User: The target is an acyl carrier protein from Streptomyces arenae, and the binder is a nanobody of 120 residues. Both chains are numbered sequentially, not by an antibody scheme.
Target sequence: MSLDALKTILVDSFQIPADQITAEAVPADIGLDSLAFVELSLILEKDLDIKISDDELTDAPTLRDIAALMNERSTMA
Starting nanobody sequence: QVQLQESGGGLVQPGGSLRLSCAASGSIFRILFSGWYRQAPGKQREQVATILGPSRTLYADSVKGRFTISRDNAKNTVYLQMNSLKPEDTAVYYCNAYFHGGGGRAGESWGQGTQVTVSS

Computed backbone of the complex, before any changes:
């Protein structure tokens, strides 16, 4: 779920080819820079009500780690 | 509790059309992200189409130009319009939704699936 949601955003809003978006992908390698992380943080809050800062996104090593943050912030035990 | 119910599957000839529906029921909520996935026998489940927020969509390459995902927020229903169907589209189709339920908590649900068979 969360990786598929992230993929939808990255393709639609950041124009990243879908075949580059894998769990193992490193954000910088597919073209996400510091401004992209700010924009991604805003999209996650606006459209998914998920609060993840651009700093937290910057620190994530892979897209799997970003998806894990999205899961952590979207579901409550 | 939120339940998803798929409908609209069935047997259709190649070149035909079907419209799948995924109706959400339960507590007051808003769908934030949803999608259609499919699984053919012996294969892994694959993403077919997703919709996020008001207008962000993504389609699998194999269905681009033939399938359209949409939603009706008033009915809490997500649709998949399938045109120009091919035998390789034969699968069980599942809907999935991430939603915002009462009290501000997020939730996720899957439907039980609906069979689509494309055969001459």
């Amino acid at each position: 779920m969360s990786l598929d949601a992230l993929k939808t955003i990255l393709v639609d809003s950041f124009q990243i080819p879908a075949d580059q978006i894998t769990a193992e992908a490193v954000p910088a390698d597919i073209g996400l820079d510091s401004l992209a992380f700010v924009e991604l943080s805003l999209i996650l809050e606006k459209d998914l009500d998920i609060k993840i800062s651009d700093d937290e996104l910057t620190d994530a090593p892979t897209l799997r780690d970003i998806a894990a943050l999205m899961n952590e912030r979207s579901t409550m035990a | 509790q939120v339940q998803l119910q798929e409908s609209g599957g069935g047997l259709v000839q190649p070149g035909g059309s079907l419209r799948l529906s995924c109706a959400a029921s339960g507590s007051i909520f808003r769908i934030l992200f949803s999608g259609w996935y499919r699984q053919a026998p012996g294969k892994q489940r694959e993403q077919v189409a997703t919709i996020l927020g008001p207008s962000r969509t993504l389609y699998a390459d194999s269905v681009k130009g033939r399938f359209t995902i949409s939603r009706d927020n008033a009915k809490n229903t997500v649709y998949l319009q399938m045109n120009s169907l091919k035998p390789e589209d034969t699968a069980v189709y599942y809907c999935n939704a991430y939603f915002h339920g009462g009290g501000g908590r997020a939730g996720e649900s899957w439907g039980q699936g609906t069979q689509v068979t494309v055969s001459s």
How does the starting design sit?

Model: Every structure and every outcome we discuss is computed; none is measured. In the model, CDR2 does much of the work. L52 lies against the target's A5, I9, D47 and L48, and L58 covers K7, T8 and V11. R56 forms salt bridges with D12 and D47, and T50 hydrogen-bonds to T8. From CDR1, F33 covers M1, D4 and A5, while L32 meets L48. Framework Y37 hydrogen-bonds to D4. In CDR3, Y98 touches M1, L48 and S74, and H100 hydrogen-bonds to D49.

User: Take a first design with four swaps: L to I at position 52, P to T at 54, L to K at 58 and Y to I at 98. What happens?

Model: Predicted affinity falls sharply, and the model no longer settles on a clear way to bind. The parent stays. L52, L58 and Y98 all hold sizeable contacts, so the loss can't be pinned on one swap. K58 would bring a positive charge near the target's K7, which may contribute.

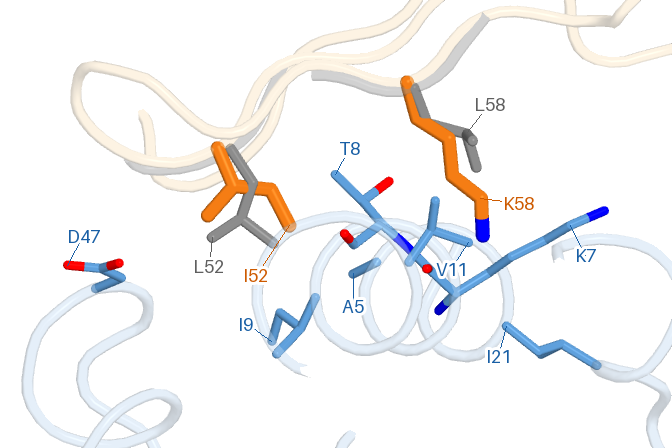
Binder swaps L to I at position 52 and L to K at 58, laid onto the parent's pose, with old side chains gray, new ones orange and target residues, including A5, K7, I9 and V11, blue. The close-ups each come from a single predicted structure, whose polar contacts are dashed; some don't hold up in repeat predictions, and the text doesn't count them.

User: Next, T to H at position 50, T to Y at 57 and E to M at 108, in the same parent?

Model: Predicted binding is greatly reduced, again without a dependable pose, so the parent is kept. T50 hydrogen-bonds to T8, T57 only grazes T8 and D12, and E108 rests on M1. H and Y are both much larger than T, so crowding in CDR2 is a plausible cause, though the swaps aren't separated.

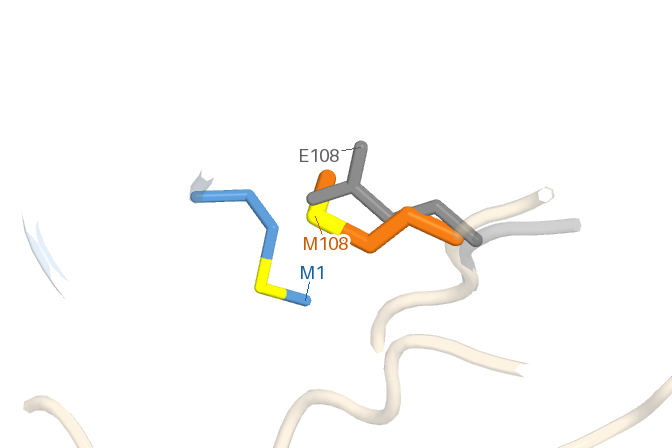
Binder swap E to M at position 108, laid onto the parent's pose beside target M1.

User: And F to H at position 33, L to N at 58 and A to Q at 97?

Model: There is a large drop in predicted affinity, and the parent remains. The modelled complex loses its definition, so there are no new contacts to read. F33 normally covers M1, D4 and A5; H is more polar and probably suits M1 and A5 less well. L58 also has real contacts to lose, whereas A97 has only a slight touch on M1.

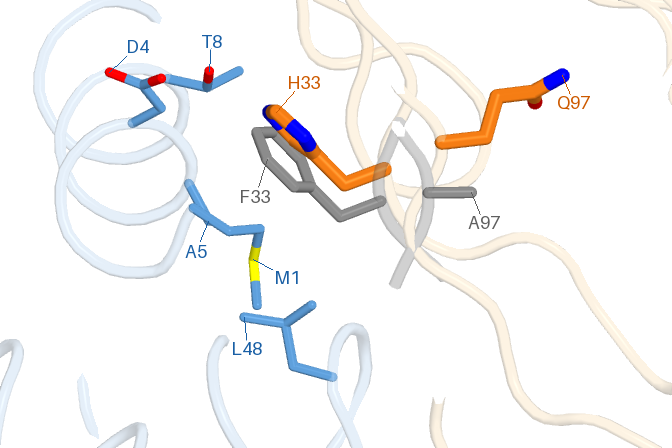
Binder swaps F to H at position 33 and A to Q at 97, near target M1, D4 and A5.

User: What about L to N at position 32, R to I at 56, L to N at 58 and Y to F at 98?

Model: Predicted binding is far weaker, and the parent stands. No reliable placement emerges. The four swaps touch both CDR1 and CDR2 as well as CDR3, so blame can't be assigned. One possible contributor is N32, which would set a polar side chain against greasy L48.

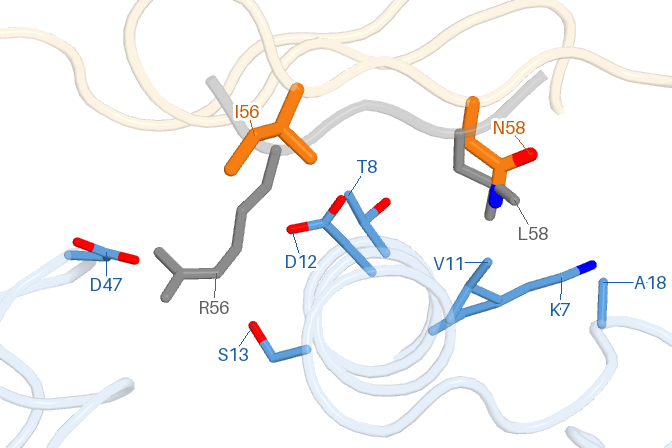
Binder swaps R to I at position 56 and L to N at 58, near target K7, T8, V11, D12 and D47.

User: Now a single swap in CDR2, L to F at position 52?

Model: Predicted affinity falls a long way, and this time the swap is alone, so the effect belongs to it. The parent doesn't change. L52 sits among A5, I9, D47 and L48; F is bulkier and likely doesn't fit there, since the model finds no trustworthy pose.

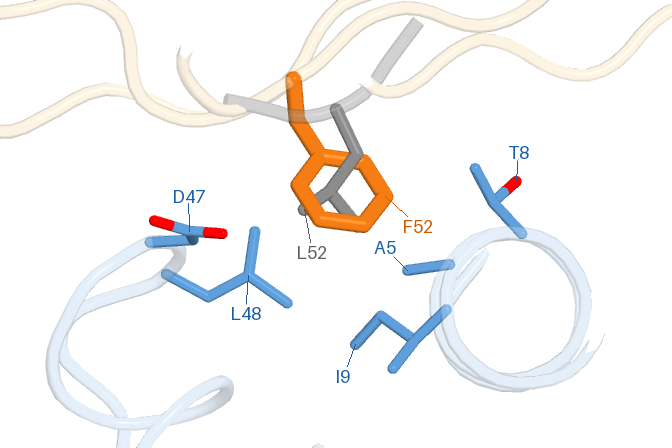
Binder swap L to F at position 52, near target A5, I9, D47 and L48.

User: The same position again, but L to V at 52?

Model: Predicted binding is improved, and this design becomes the parent. V52 keeps A5, I9 and L48, adds T8 and gives up D47. Y98 loses its contact with L48. V is smaller than L but still greasy, which probably suits this close-packed spot.

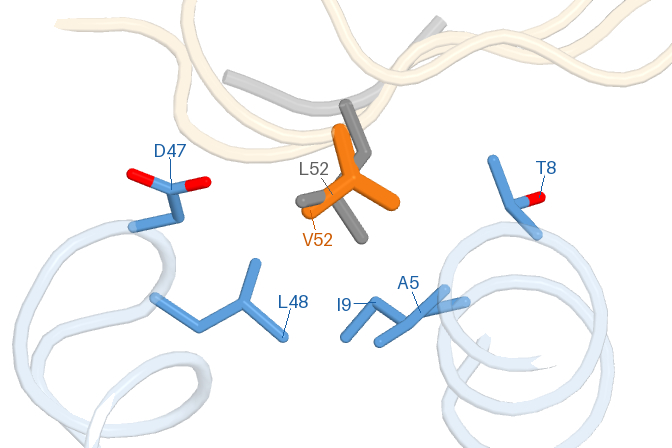
Binder swap L to V at position 52, near target A5, T8, I9 and L48.

User: With V52 in place, try G to Y at position 53, R to Y at 56 and L to V at 58?

Model: That combination is predicted to bind far worse, so the V52 parent is retained. The pose is lost. In this parent, R56 has a salt bridge with D47 and a hydrogen bond to S13, while L58 still covers K7, T8 and V11. G53 barely reaches D47, and a large Y there may crowd the loop; the design doesn't isolate it.

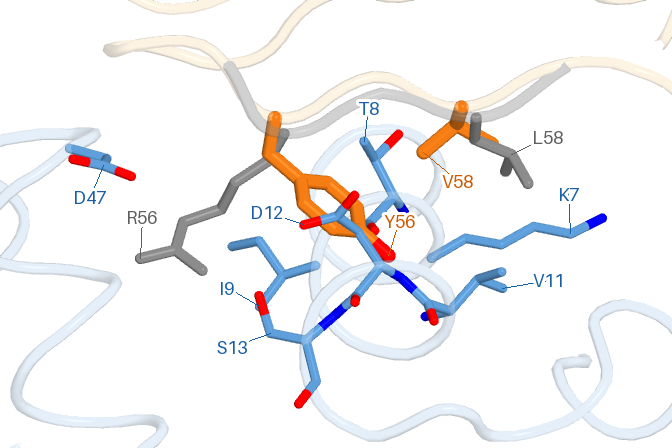
Binder swaps R to Y at position 56 and L to V at 58, laid onto the parent's pose near target K7, T8, V11, D12 and D47.

User: How about R to T at position 30, S to G at 55 and R to F at 56?

Model: Predicted affinity falls, though less drastically, and the parent holds. Here the pose survives. T30 loses R30's salt bridge with D49, and G55 grazes D12 much as S55 does. F56 touches D12 and S13 but no longer I43 or D47. A greasy ring against mostly polar neighbors is perhaps a poor match. P54 gains D47, while H100 loses D49.

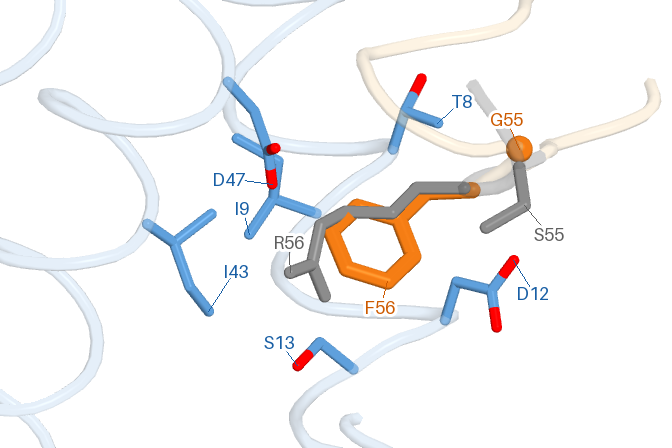
Binder swaps S to G at position 55 and R to F at 56, near target D12, S13, I43 and D47.

User: Then G to A at position 53, R to L at 56 and L to I at 58?

Model: Predicted binding is heavily reduced, and the parent stays put. R56's links to D47 and S13 and L58's cover over K7, T8 and V11 are both at stake, but the model gives no usable pose. The contacts don't explain why these fairly modest greasy side chains fare so badly together.

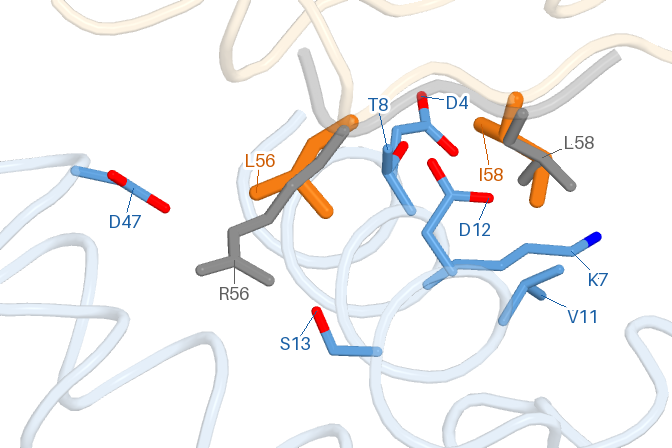
Binder swaps R to L at position 56 and L to I at 58, near target K7, T8, V11, D12 and D47.

User: And V to N at position 52, S to K at 55 and E to Q at 108?

Model: Predicted affinity drops steeply, with no convincing pose, so V52 stays in the parent. V52 is the best-connected of the three, lying on A5, T8, I9 and L48; S55 and E108 only skim D12 and M1. Polar N probably suits that greasy surface poorly, though the other swaps may share the effect.

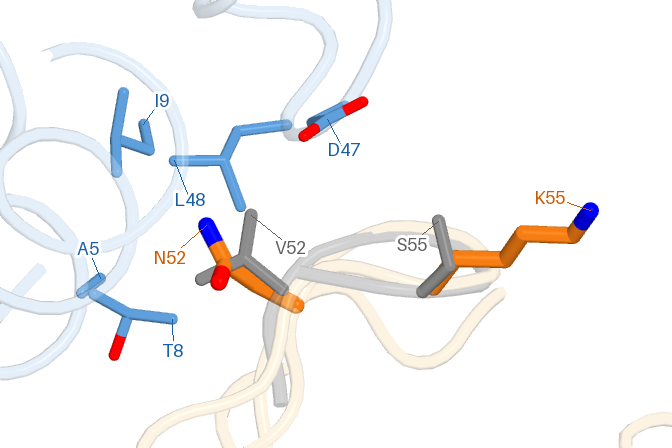
Binder swaps V to N at position 52 and S to K at 55, near target A5, T8, I9, D47 and L48.

User: What does L to N at position 58 do by itself?

Model: Predicted binding is essentially unchanged, and the parent isn't replaced. N58 still touches T8 and V11 but lets go of K7. Apparently the shorter, polar side chain is tolerated here, so N58 alone is an unlikely explanation for the collapse of the earlier groups that include it.

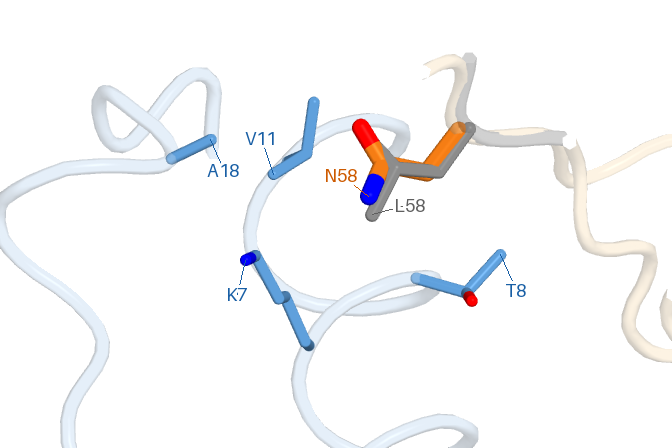
Binder swap L to N at position 58, near target K7, T8 and V11.

User: Another single swap: P to L at position 54?

Model: Predicted affinity hardly moves, and the parent is kept. P54 has only a faint touch on D47, and L54 has no lasting contact with the target. With so little at stake on either side, a neutral result makes sense.

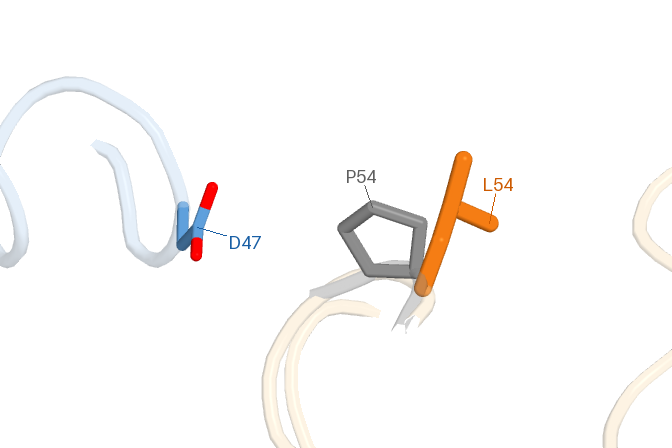
Binder swap P to L at position 54, near target D47.

User: Now F to N at position 33, R to F at 56, H to K at 100 and G to M at 104?

Model: Predicted binding is much poorer, and the parent carries on. The model can't place this design with any certainty. F33 covers M1, D4 and A5, and small, polar N would probably cover them poorly. R56, H100 on D49 and G104 beside M76 change too, so the cause stays shared.

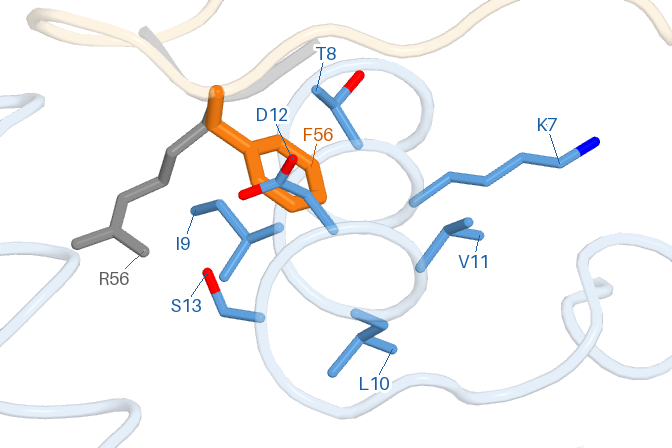
Binder swap R to F at position 56, laid onto the parent's pose near target T8, I9, D12 and S13.

User: Consider R to I at position 56, Y to F at 98 and A to H at 106?

Model: Predicted affinity rises, and all three swaps pass into the new parent. I56 gives up R56's salt bridge with D47 but lies on T8, I9 and D12. F98 trades M1 for L48 and I50 and keeps S74. H106 hydrogen-bonds to the backbone of L48, D49 and S74, where A106 barely meets S74 and T75. These polar links plausibly help, outweighing the loss of D49 by R30 and H100, but no swap is tested alone.

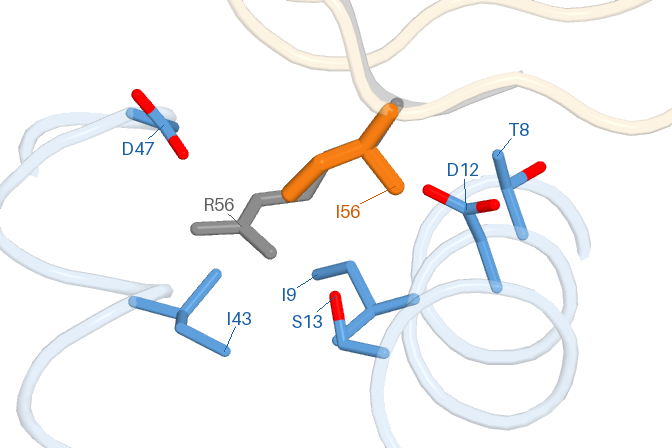
Binder swap R to I at position 56, near target T8, I9, D12 and D47.

User: On that parent, I to V at position 28, H to K at 100, G to S at 103 and R to L at 105?

Model: Predicted binding is improved once more, and this design, with all four swaps, is the new parent. K100 forms a salt bridge with D49, a natural pairing of opposite charges that probably helps. L105 settles on A77, which R105 doesn't touch. H106 gains a hydrogen bond to D49 and loses the one to the backbone of L48. Positions 28 and 103 have no steady target contact before or after, so their share is unclear.

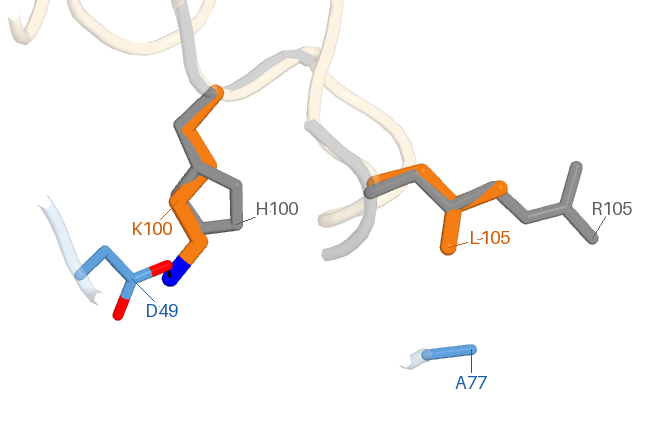
Binder swaps H to K at position 100 and R to L at 105, near target D49 and A77.

User: And L to F at position 32, F to I at 33 and N to L at 96?

Model: Predicted affinity falls severely, and the parent is unchanged. The pose dissolves. L32 rests on L48, F33 on M1, D4 and A5, and N96 only brushes M1. I33 lacks the broad aromatic ring of F33 and may cover less of that patch, but the three swaps can't be told apart.

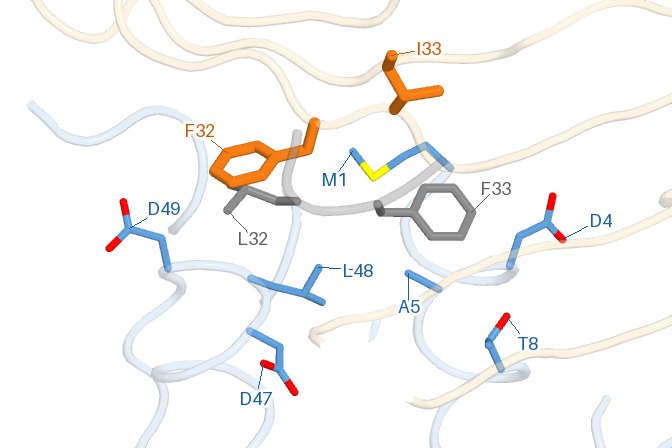
Binder swaps L to F at position 32 and F to I at 33, near target M1, D4, A5 and L48.

User: Which design is best overall, then?

Model: The parent that came through that comparison: V28, V52, I56, F98, K100, S103, L105 and H106 on the starting framework. It is predicted to bind far better than the starting design, with a confidently modelled interface.
Best design sequence: QVQLQESGGGLVQPGGSLRLSCAASGSVFRILFSGWYRQAPGKQREQVATIVGPSITLYADSVKGRFTISRDNAKNTVYLQMNSLKPEDTAVYYCNAFFKGGSGLHGESWGQGTQVTVSS

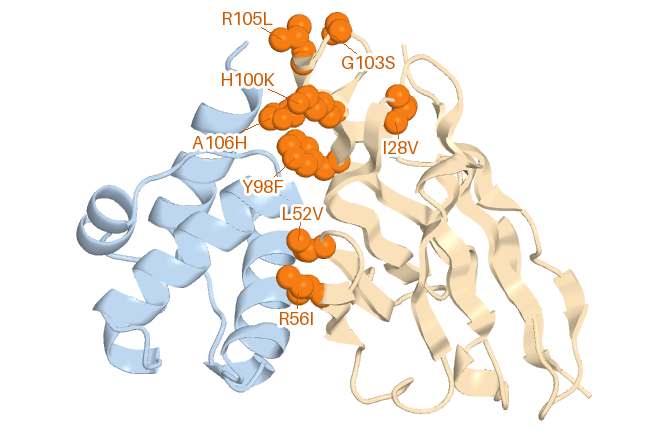
The whole complex, target pale blue and nanobody pale orange, with the side chains that differ from the start as orange spheres.

User: So what does this target want from a binder?

Model: The predictions favor a compact greasy side chain at 52, against A5, T8, I9 and L48. V beats L there and F fails, each as a single swap; I and N fail only in groups. They also favor keeping F33 over M1, D4 and A5 and L32 on L48, since every group that changes either one fares far worse. T50, bonded to T8, and Y37, bonded to D4, are best left alone, though T50 is tested only in a group and Y37 not at all.

At 56, I works alongside F98 and H106, yet it also appears in a failed group, so its value may depend on its partners. The same caution covers F98. Near D49, K100 offers a matching charge and H106 hydrogen bonds, while L105 suits A77; this support also comes from grouped swaps, and K100 has one failed group too. Position 58 accepts L or N, and 54 accepts P or L. What to avoid is bulk at 52, and, more tentatively, polar side chains at 33 or 52.